An arginine in a loop of mycothiol acetyltransferase, an enzyme of Actinomycetes, marked the site approached by a helical minibinder of 65 residues. Every structure described here was computed, and every change in binding was a prediction, not a measurement.

Target sequence: MSVETEVVHEATDELVEAFARLLPQLSSKAKPLDHEAVGRLTGASTNTLLAARVEGVIVGMLTLVMSPLPSGLRAHIEDVVVDTAARGHGVGKVLIDKALVLAADAGARTVDLTSRPSREAANRLYERAGFQRRESAVYRVTLD

Starting binder: GEEELEEAREEYDEAFKRLLRFMREAGKDGSPEMEERVEKAYKKADKAVAKYEEAAEENGEPFEI

The predicted pose of the binder on its target:
């Protein structure tokens, strides 16, 4: 079975349903997104939303964020999710490879992502795709 | 062994193809019966891929996500 990728440009009922299946797998605390919320995601100018399909069904998603900054175009990958039932078909690899092509075409010199150490399969994928682990800290403050 | 890996892969491929077919049908038929079929197929595919992944590891084969 082949994996096809596409840039998502608008909200559809299909996309809303795909988010309903996929977001809980990304975060157990994820709230459902309605059609309007999905529309805001597809319309965000700095974001490129990728979907992966197998036999016409969306089984994975990735968000590529590209920000023009004074220091250059900064690219990073967010919210990579592959349906657990679709593992074993290289969906994650196809999504990552497409994101890297799009970032390079846009003029980014690097693409960053963060990943928990416990995500071993994903981390192996990132390393095979050419990502190198860096020794940088991520600092967070919670805003209420 | 290799034979167990091939069987696990084939079981997974079949379960996944069935899941995809039901998901496409559910896009046209939102009935509770269709939703139940999708949920059952989902569980079968998820279980089958876990067995396939385990078999791949035991045989030193790559498992691509």
């Amino acid at each position: 079975m082949s994996v096809e990728t596409e840039v998502v440009h608008e909200a559809t009922d299909e996309l809303v349903e795909a988010f309903a299946r996929l977001l809980p797998q990304l975060s157990s605390k994820a709230k459902p997104l309605d059609h309007e919320a999905v529309g805001r995601l597809t319309g965000a100018s700095t974001n490129t939303l990728l979907a992966a399909r197998v036999e016409g069904v969306i089984v994975g998603m990735l968000t590529l964020v590209m920000s023009p900054l004074p220091s250059g175009l900064r690219a990073h990958i967010e919210d990579v999710v592959v349906d657990t039932a679709a593992r074993g078909h290289g969906v994650g690899k196809v999504l990552i490879d497409k994101a890297l092509v799009l970032a390079a075409d846009a003029g980014a010199r690097t693409v960053d992502l963060t990943s928990r150490p416990s995500r071993e399969a994903a981390n192996r994928l990132y390393e095979r795709a050419g990502f190198q682990r860096r020794e940088s800290a991520v600092y967070r403050v919670t805003l209420d | 062994g290799e034979e167990e890996l091939e069987e696990a892969r084939e079981e997974y491929d079949e379960a996944f193809k069935r899941l995809l077919r039901f998901m496409r049908e559910a896009g046209k038929d939102g009935s509770p019966e269709m939703e139940e079929r999708v949920e059952k197929a989902y569980k079968k595919a998820d279980k089958a891929v876990a067995k396939y992944e385990e078999a791949a590891e035991e045989n030193g084969e790559p498992f691509e996500i």

That arginine, the target's Arg87, lay against the binder's second helix and C-terminal tail. The first helix reached from the target's Ala85 and His89 to Val54 and Val57 on its strands. Each mutant carried one substitution and was compared with its parent, the best design up to that point.

## Mutant 1: E64N

Glu64, in the binder's tail, formed a salt bridge with the target's Arg128. The predicted affinity of the E64N variant came out about even with the parent's, and the parent was retained. Asn64 made a backbone hydrogen bond with the target's Gly90, and the binder's Asp46 gained one to the backbone of Ala85. These may have offset the lost bridge.

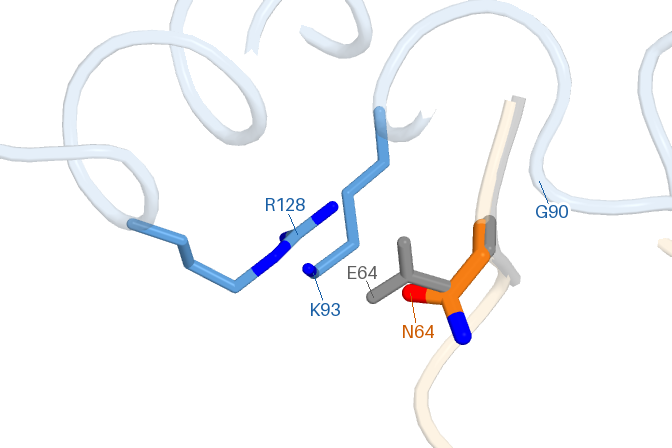
E64N near the target's Gly90, Lys93 and Arg128, with the old side chain gray, the new one orange and target residues blue. In every panel, a dashed line is a polar contact in that particular model; the text goes by what most predictions agree on, which may be fewer bonds.

## Mutant 2: A45R

Ala45, on the binder's second helix, only grazed the target's Ala85. A45R was predicted to destabilize the complex severely and was discarded. No reliable pose emerged; the long, charged side chain probably lacked room beside the target's loop.

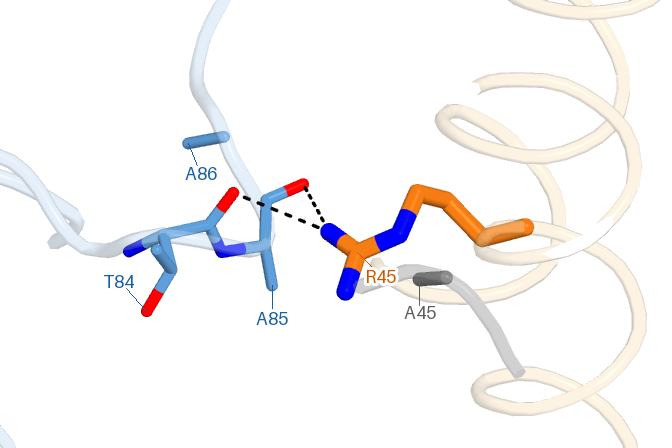
A45R beside the target's Thr84, Ala85 and Ala86.

## Mutant 3: L20K

Leu20, on the binder's first helix, rested against the target's Val54, Glu55 and Val57. Our model estimated that L20K greatly diminished binding. The mutant could not be placed with confidence. Although lysine might in principle pair with Glu55, it presumably suited the valines poorly.

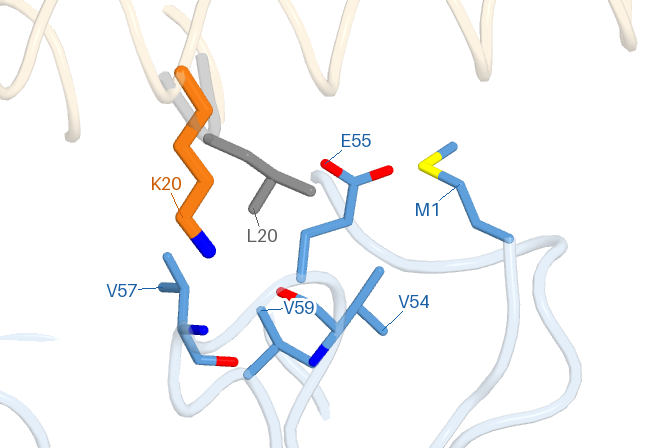
L20K laid onto the parent's pose, near the target's Val54, Glu55 and Val57.

## Mutant 4: L20E

L20E put the opposite charge in place of the same leucine. Its predicted affinity fell far behind the parent's, again without a dependable pose. Since neither charge was tolerated, the likely common cause was the loss of hydrophobic contact with the target's valines. Leu20 stayed.

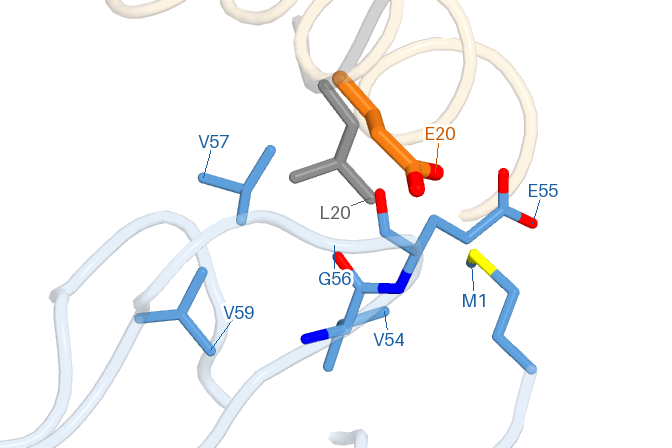
L20E laid onto the parent's pose, near the target's Val54, Glu55 and Val57.

## Mutant 5: L19Y

Leu19, on the binder's first helix, made only marginal contact with the target's Ala85. L19Y left the computed stability of the complex essentially unchanged and was not kept. Tyr19 packed on Ala85 and hydrogen-bonded to the target's Asp83, but the binder's Tyr42 lost its hold on that aspartate. One tyrosine apparently just took over from the other.

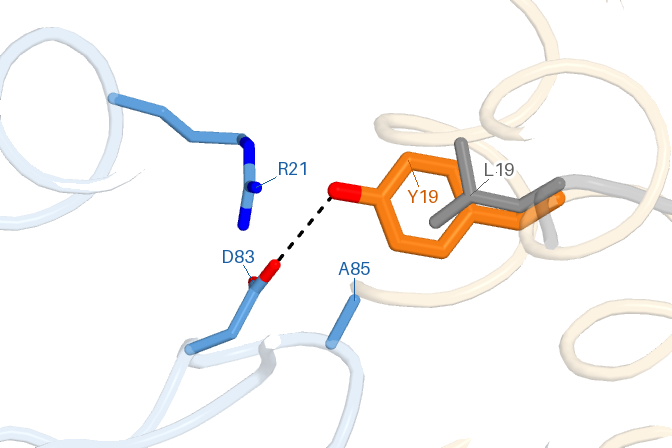
L19Y with the target's Arg21, Asp83 and Ala85.

## Mutant 6: V49E

Valine 49 of the binder's second helix packed against the target's Arg87. Our model estimated that V49E sharply weakened binding, so the valine remained. Glu49 still lay against Arg87 but formed no salt bridge, while the binder's Phe63 gained a backbone hydrogen bond to Arg124. These contacts did not explain the loss, though partial burial of an unpaired carboxylate might.

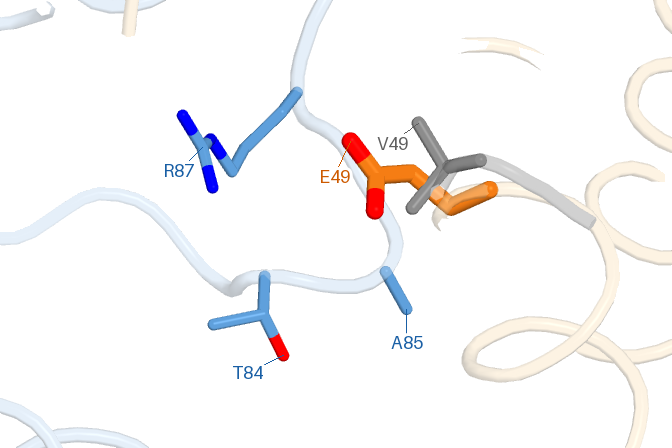
V49E beside the target's Thr84, Ala85 and Arg87.

## Mutant 7: F16S

Phe16, on the binder's first helix, covered the target's Met1, Val54, Ala85, Ala86 and His89. Set against the parent, F16S came out roughly level in predicted affinity and was not adopted. Ser16 hydrogen-bonded to the backbone of Ala85. The binder's Leu19 settled onto that alanine, and Tyr12 moved its hydrogen bonds to the backbone of the target's Thr84 and Ala86. This rearrangement may have compensated for the missing ring.

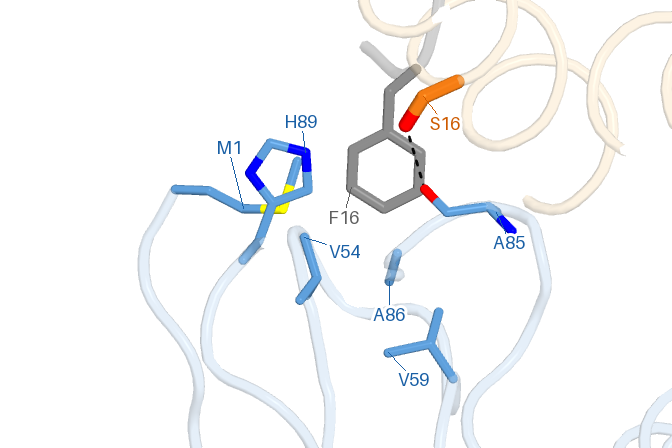
F16S facing the target's Met1, Val54, Ala85, Ala86 and His89.

## Mutant 8: Y12S

Tyr12, on the binder's first helix, packed on the target's Ala85 and His89, hydrogen-bonding to the former's backbone and to the histidine. Y12S was predicted to stabilize the complex and became the new parent.

Ser12 scarcely reached His89, but other binder residues made new contacts. Asp13 hydrogen-bonded to His89, Asp46 bonded to the backbone of Ala85, and Phe16 extended its packing to Val59, although Glu53 lost its salt bridge with Arg87. Despite its own contacts, the bulky tyrosine may have kept the helices from seating well.

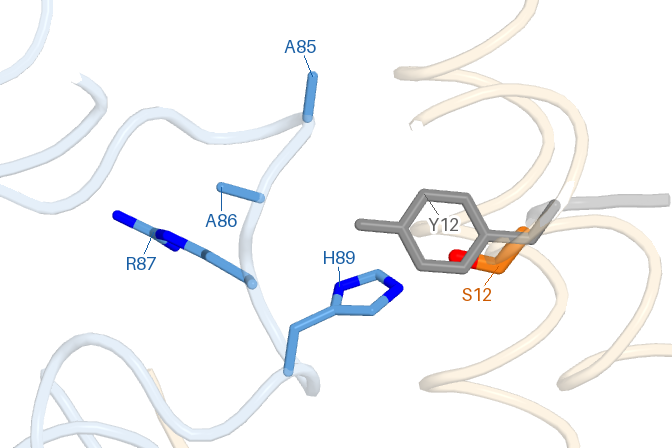
Y12S near the target's Ala85, Ala86, Arg87 and His89.

## Mutant 9: L20K

L20K was tried again, now in the Ser12 background, where Leu20 still touched the target's Val54, Glu55 and Val57. Our model estimated a steep loss of binding, and the substitution was rejected. Once more no credible pose was found, suggesting that the adjusted interface still needed a hydrophobic residue here.

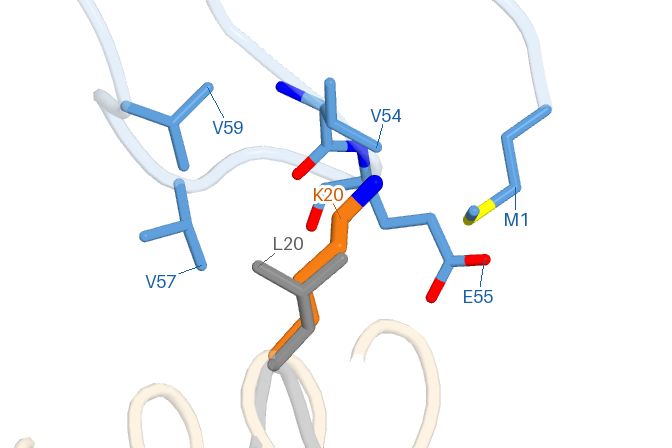
L20K laid onto the Ser12 parent's pose, near the target's Val54, Glu55 and Val57.

## Mutant 10: Y42R

In this parent, Tyr42 of the binder's second helix packed on the target's Arg21, Asp83 and Ala85 and hydrogen-bonded to Asp83. The predicted affinity of the Y42R variant came out ahead, and it became the parent, carrying Ser12 with it. Arg42 formed a salt bridge with Asp83. That pairing evidently outweighed both the lost aromatic packing and the nearby positive charge of Arg21.

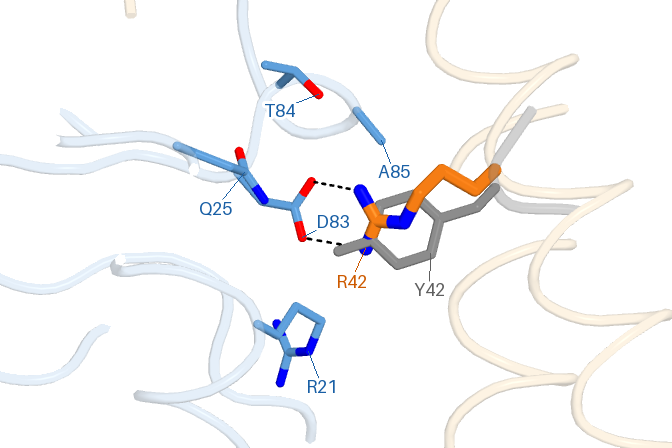
Y42R with the target's Arg21, Gln25, Asp83 and Ala85.

## Mutant 11: R24N

Arg24, on the binder's first helix, formed a salt bridge with the target's Glu55, hydrogen-bonded to its backbone and packed on Val57. R24N left the modelled complex about as stable as before and was set aside. Of those contacts, Asn24 preserved only the backbone hydrogen bond. The bridge probably contributed little, as is common where water competes for charged groups.

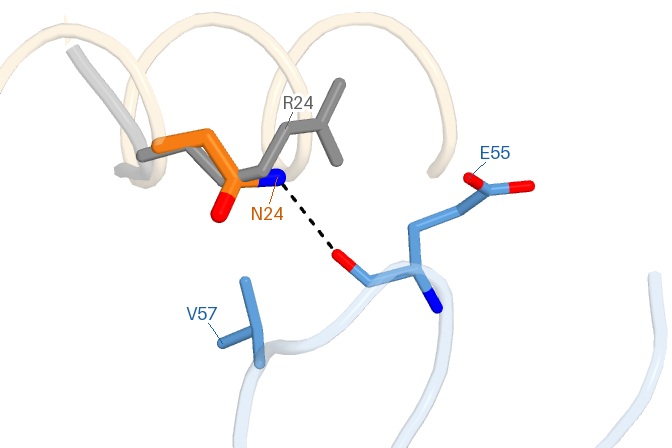
R24N beside the target's Glu55 and Val57.

## Mutant 12: K17R

Lys17, on the binder's first helix, lay against the target's Met1. Our model estimated that K17R did not appreciably change binding, and the parent stood. Arg17 kept that contact and added a salt bridge to Glu55, while the binder's Asp13 lost touch with Met1 and His89. Gain and loss may have cancelled.

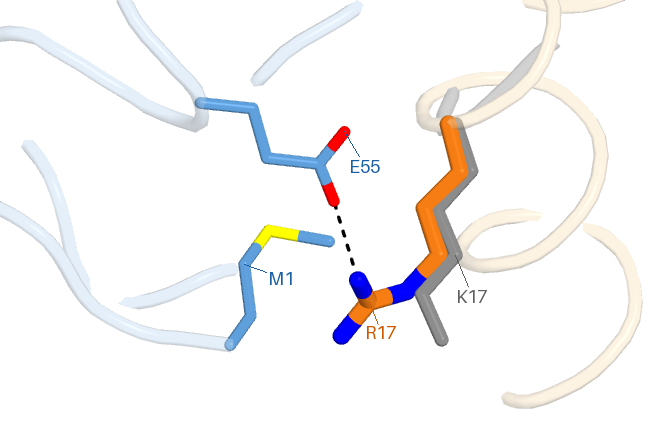
K17R with the target's Met1 and Glu55.

## Mutant 13: Y52F

Tyr52, on the binder's second helix, packed on the target's Gly88. In predicted affinity, Y52F came out about even with the parent and was not carried forward. Phe52 made the same contact, so the hydroxyl appeared dispensable.

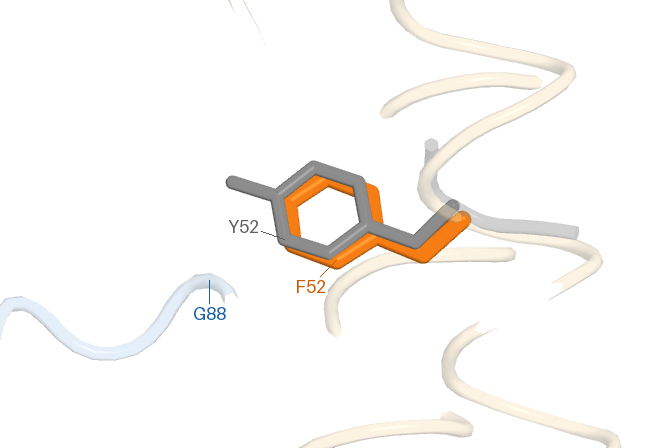
Y52F against the target's Gly88.

## Mutant 14: K17I

K17I replaced the binder lysine that touched the target's Met1 with a branched hydrophobic residue. The computed stability of the complex hardly moved, and Lys17 was retained. Ile17 packed on Met1 and Glu55; elsewhere, the binder's Asp46 lost its hydrogen bond to Thr84 and Glu53 its salt bridge with Arg124. Lysine, arginine and isoleucine all reached Met1, which suggested that charge mattered little here.

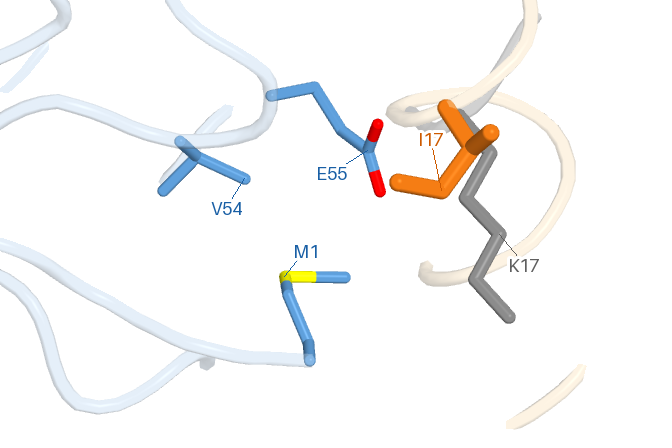
K17I near the target's Met1, Val54 and Glu55.

## Mutant 15: I65Q

Ile65, the binder's C-terminal residue, nestled among the target's Val82, Arg87, Ala121, Ala122 and Leu125, with a backbone hydrogen bond to Gly92. Our model estimated that I65Q diminished binding, so it was dropped. Gln65 made backbone hydrogen bonds with Val91 and Gly92 but lost the side-chain packing, and the binder's Glu53 and Phe63 let go of Arg124. The polar amide was probably a poor match for this largely hydrophobic pocket.

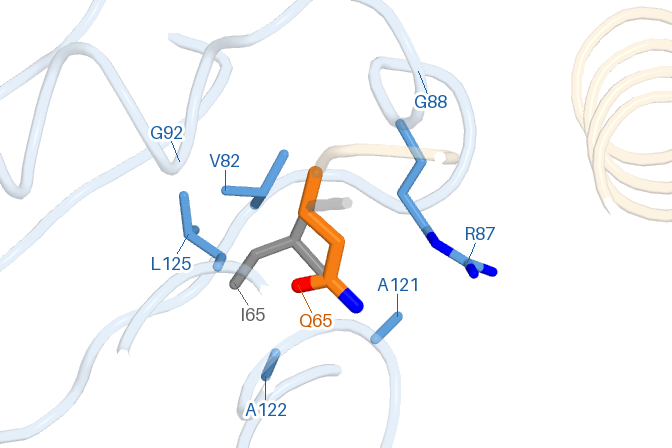
I65Q among the target's Val82, Arg87, Gly92, Ala121, Ala122 and Leu125.

## Mutant 16: A45E

A45E introduced an acid at the binder's Ala45, which still only brushed the target's Ala85. Its predicted affinity came out far behind the parent's, and the alanine was kept. Glu45 pressed on Ala85, while the binder's Asp46 lost its hydrogen bond to that residue's backbone and Val49 shifted from Ala85 to Arg87. Because arginine had also fared badly here, crowding or burial of charge seemed the likely cause.

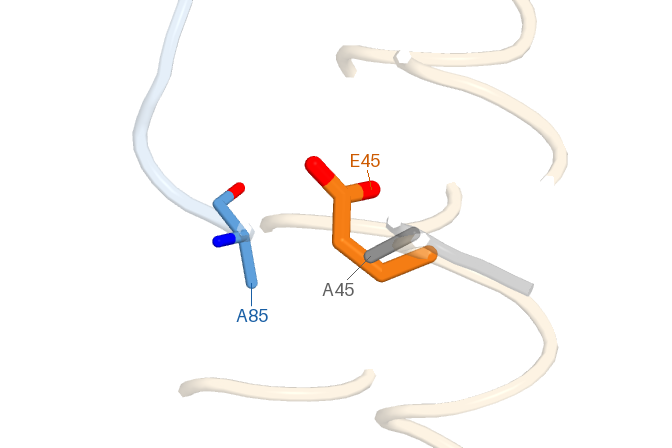
A45E against the target's Ala85.

## What the target favored

The best design was mutant 10, which combined Y12S and Y42R and was predicted to bind far better than the starting binder.

Final binder: GEEELEEAREESDEAFKRLLRFMREAGKDGSPEMEERVEKARKKADKAVAKYEEAAEENGEPFEI

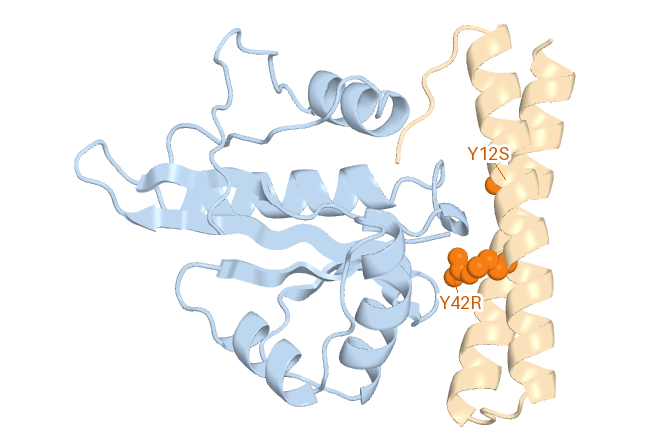
The final complex, with the target pale blue, the binder pale orange and the substituted side chains as orange spheres.

The predictions favored hydrophobic side chains at three binder positions: Leu20 against the target's Val54 and Val57, Val49 beside Ala85 and Arg87, and Ile65 in the pocket lined by Val82, Ala121, Ala122 and Leu125. Around the target's loop from Ala85 to His89, they favored small residues, alanine at position 45 and serine over tyrosine at 12. At position 42, they preferred an arginine paired with the target's Asp83.

The substitutions tried at binder positions 16, 17, 19, 24, 52 and 64 made little predicted difference, even when they added or removed a salt bridge. The changes to avoid, by these predictions, were a charge of either sign at position 20 or 45, an acid at 49, and a polar replacement for the terminal isoleucine.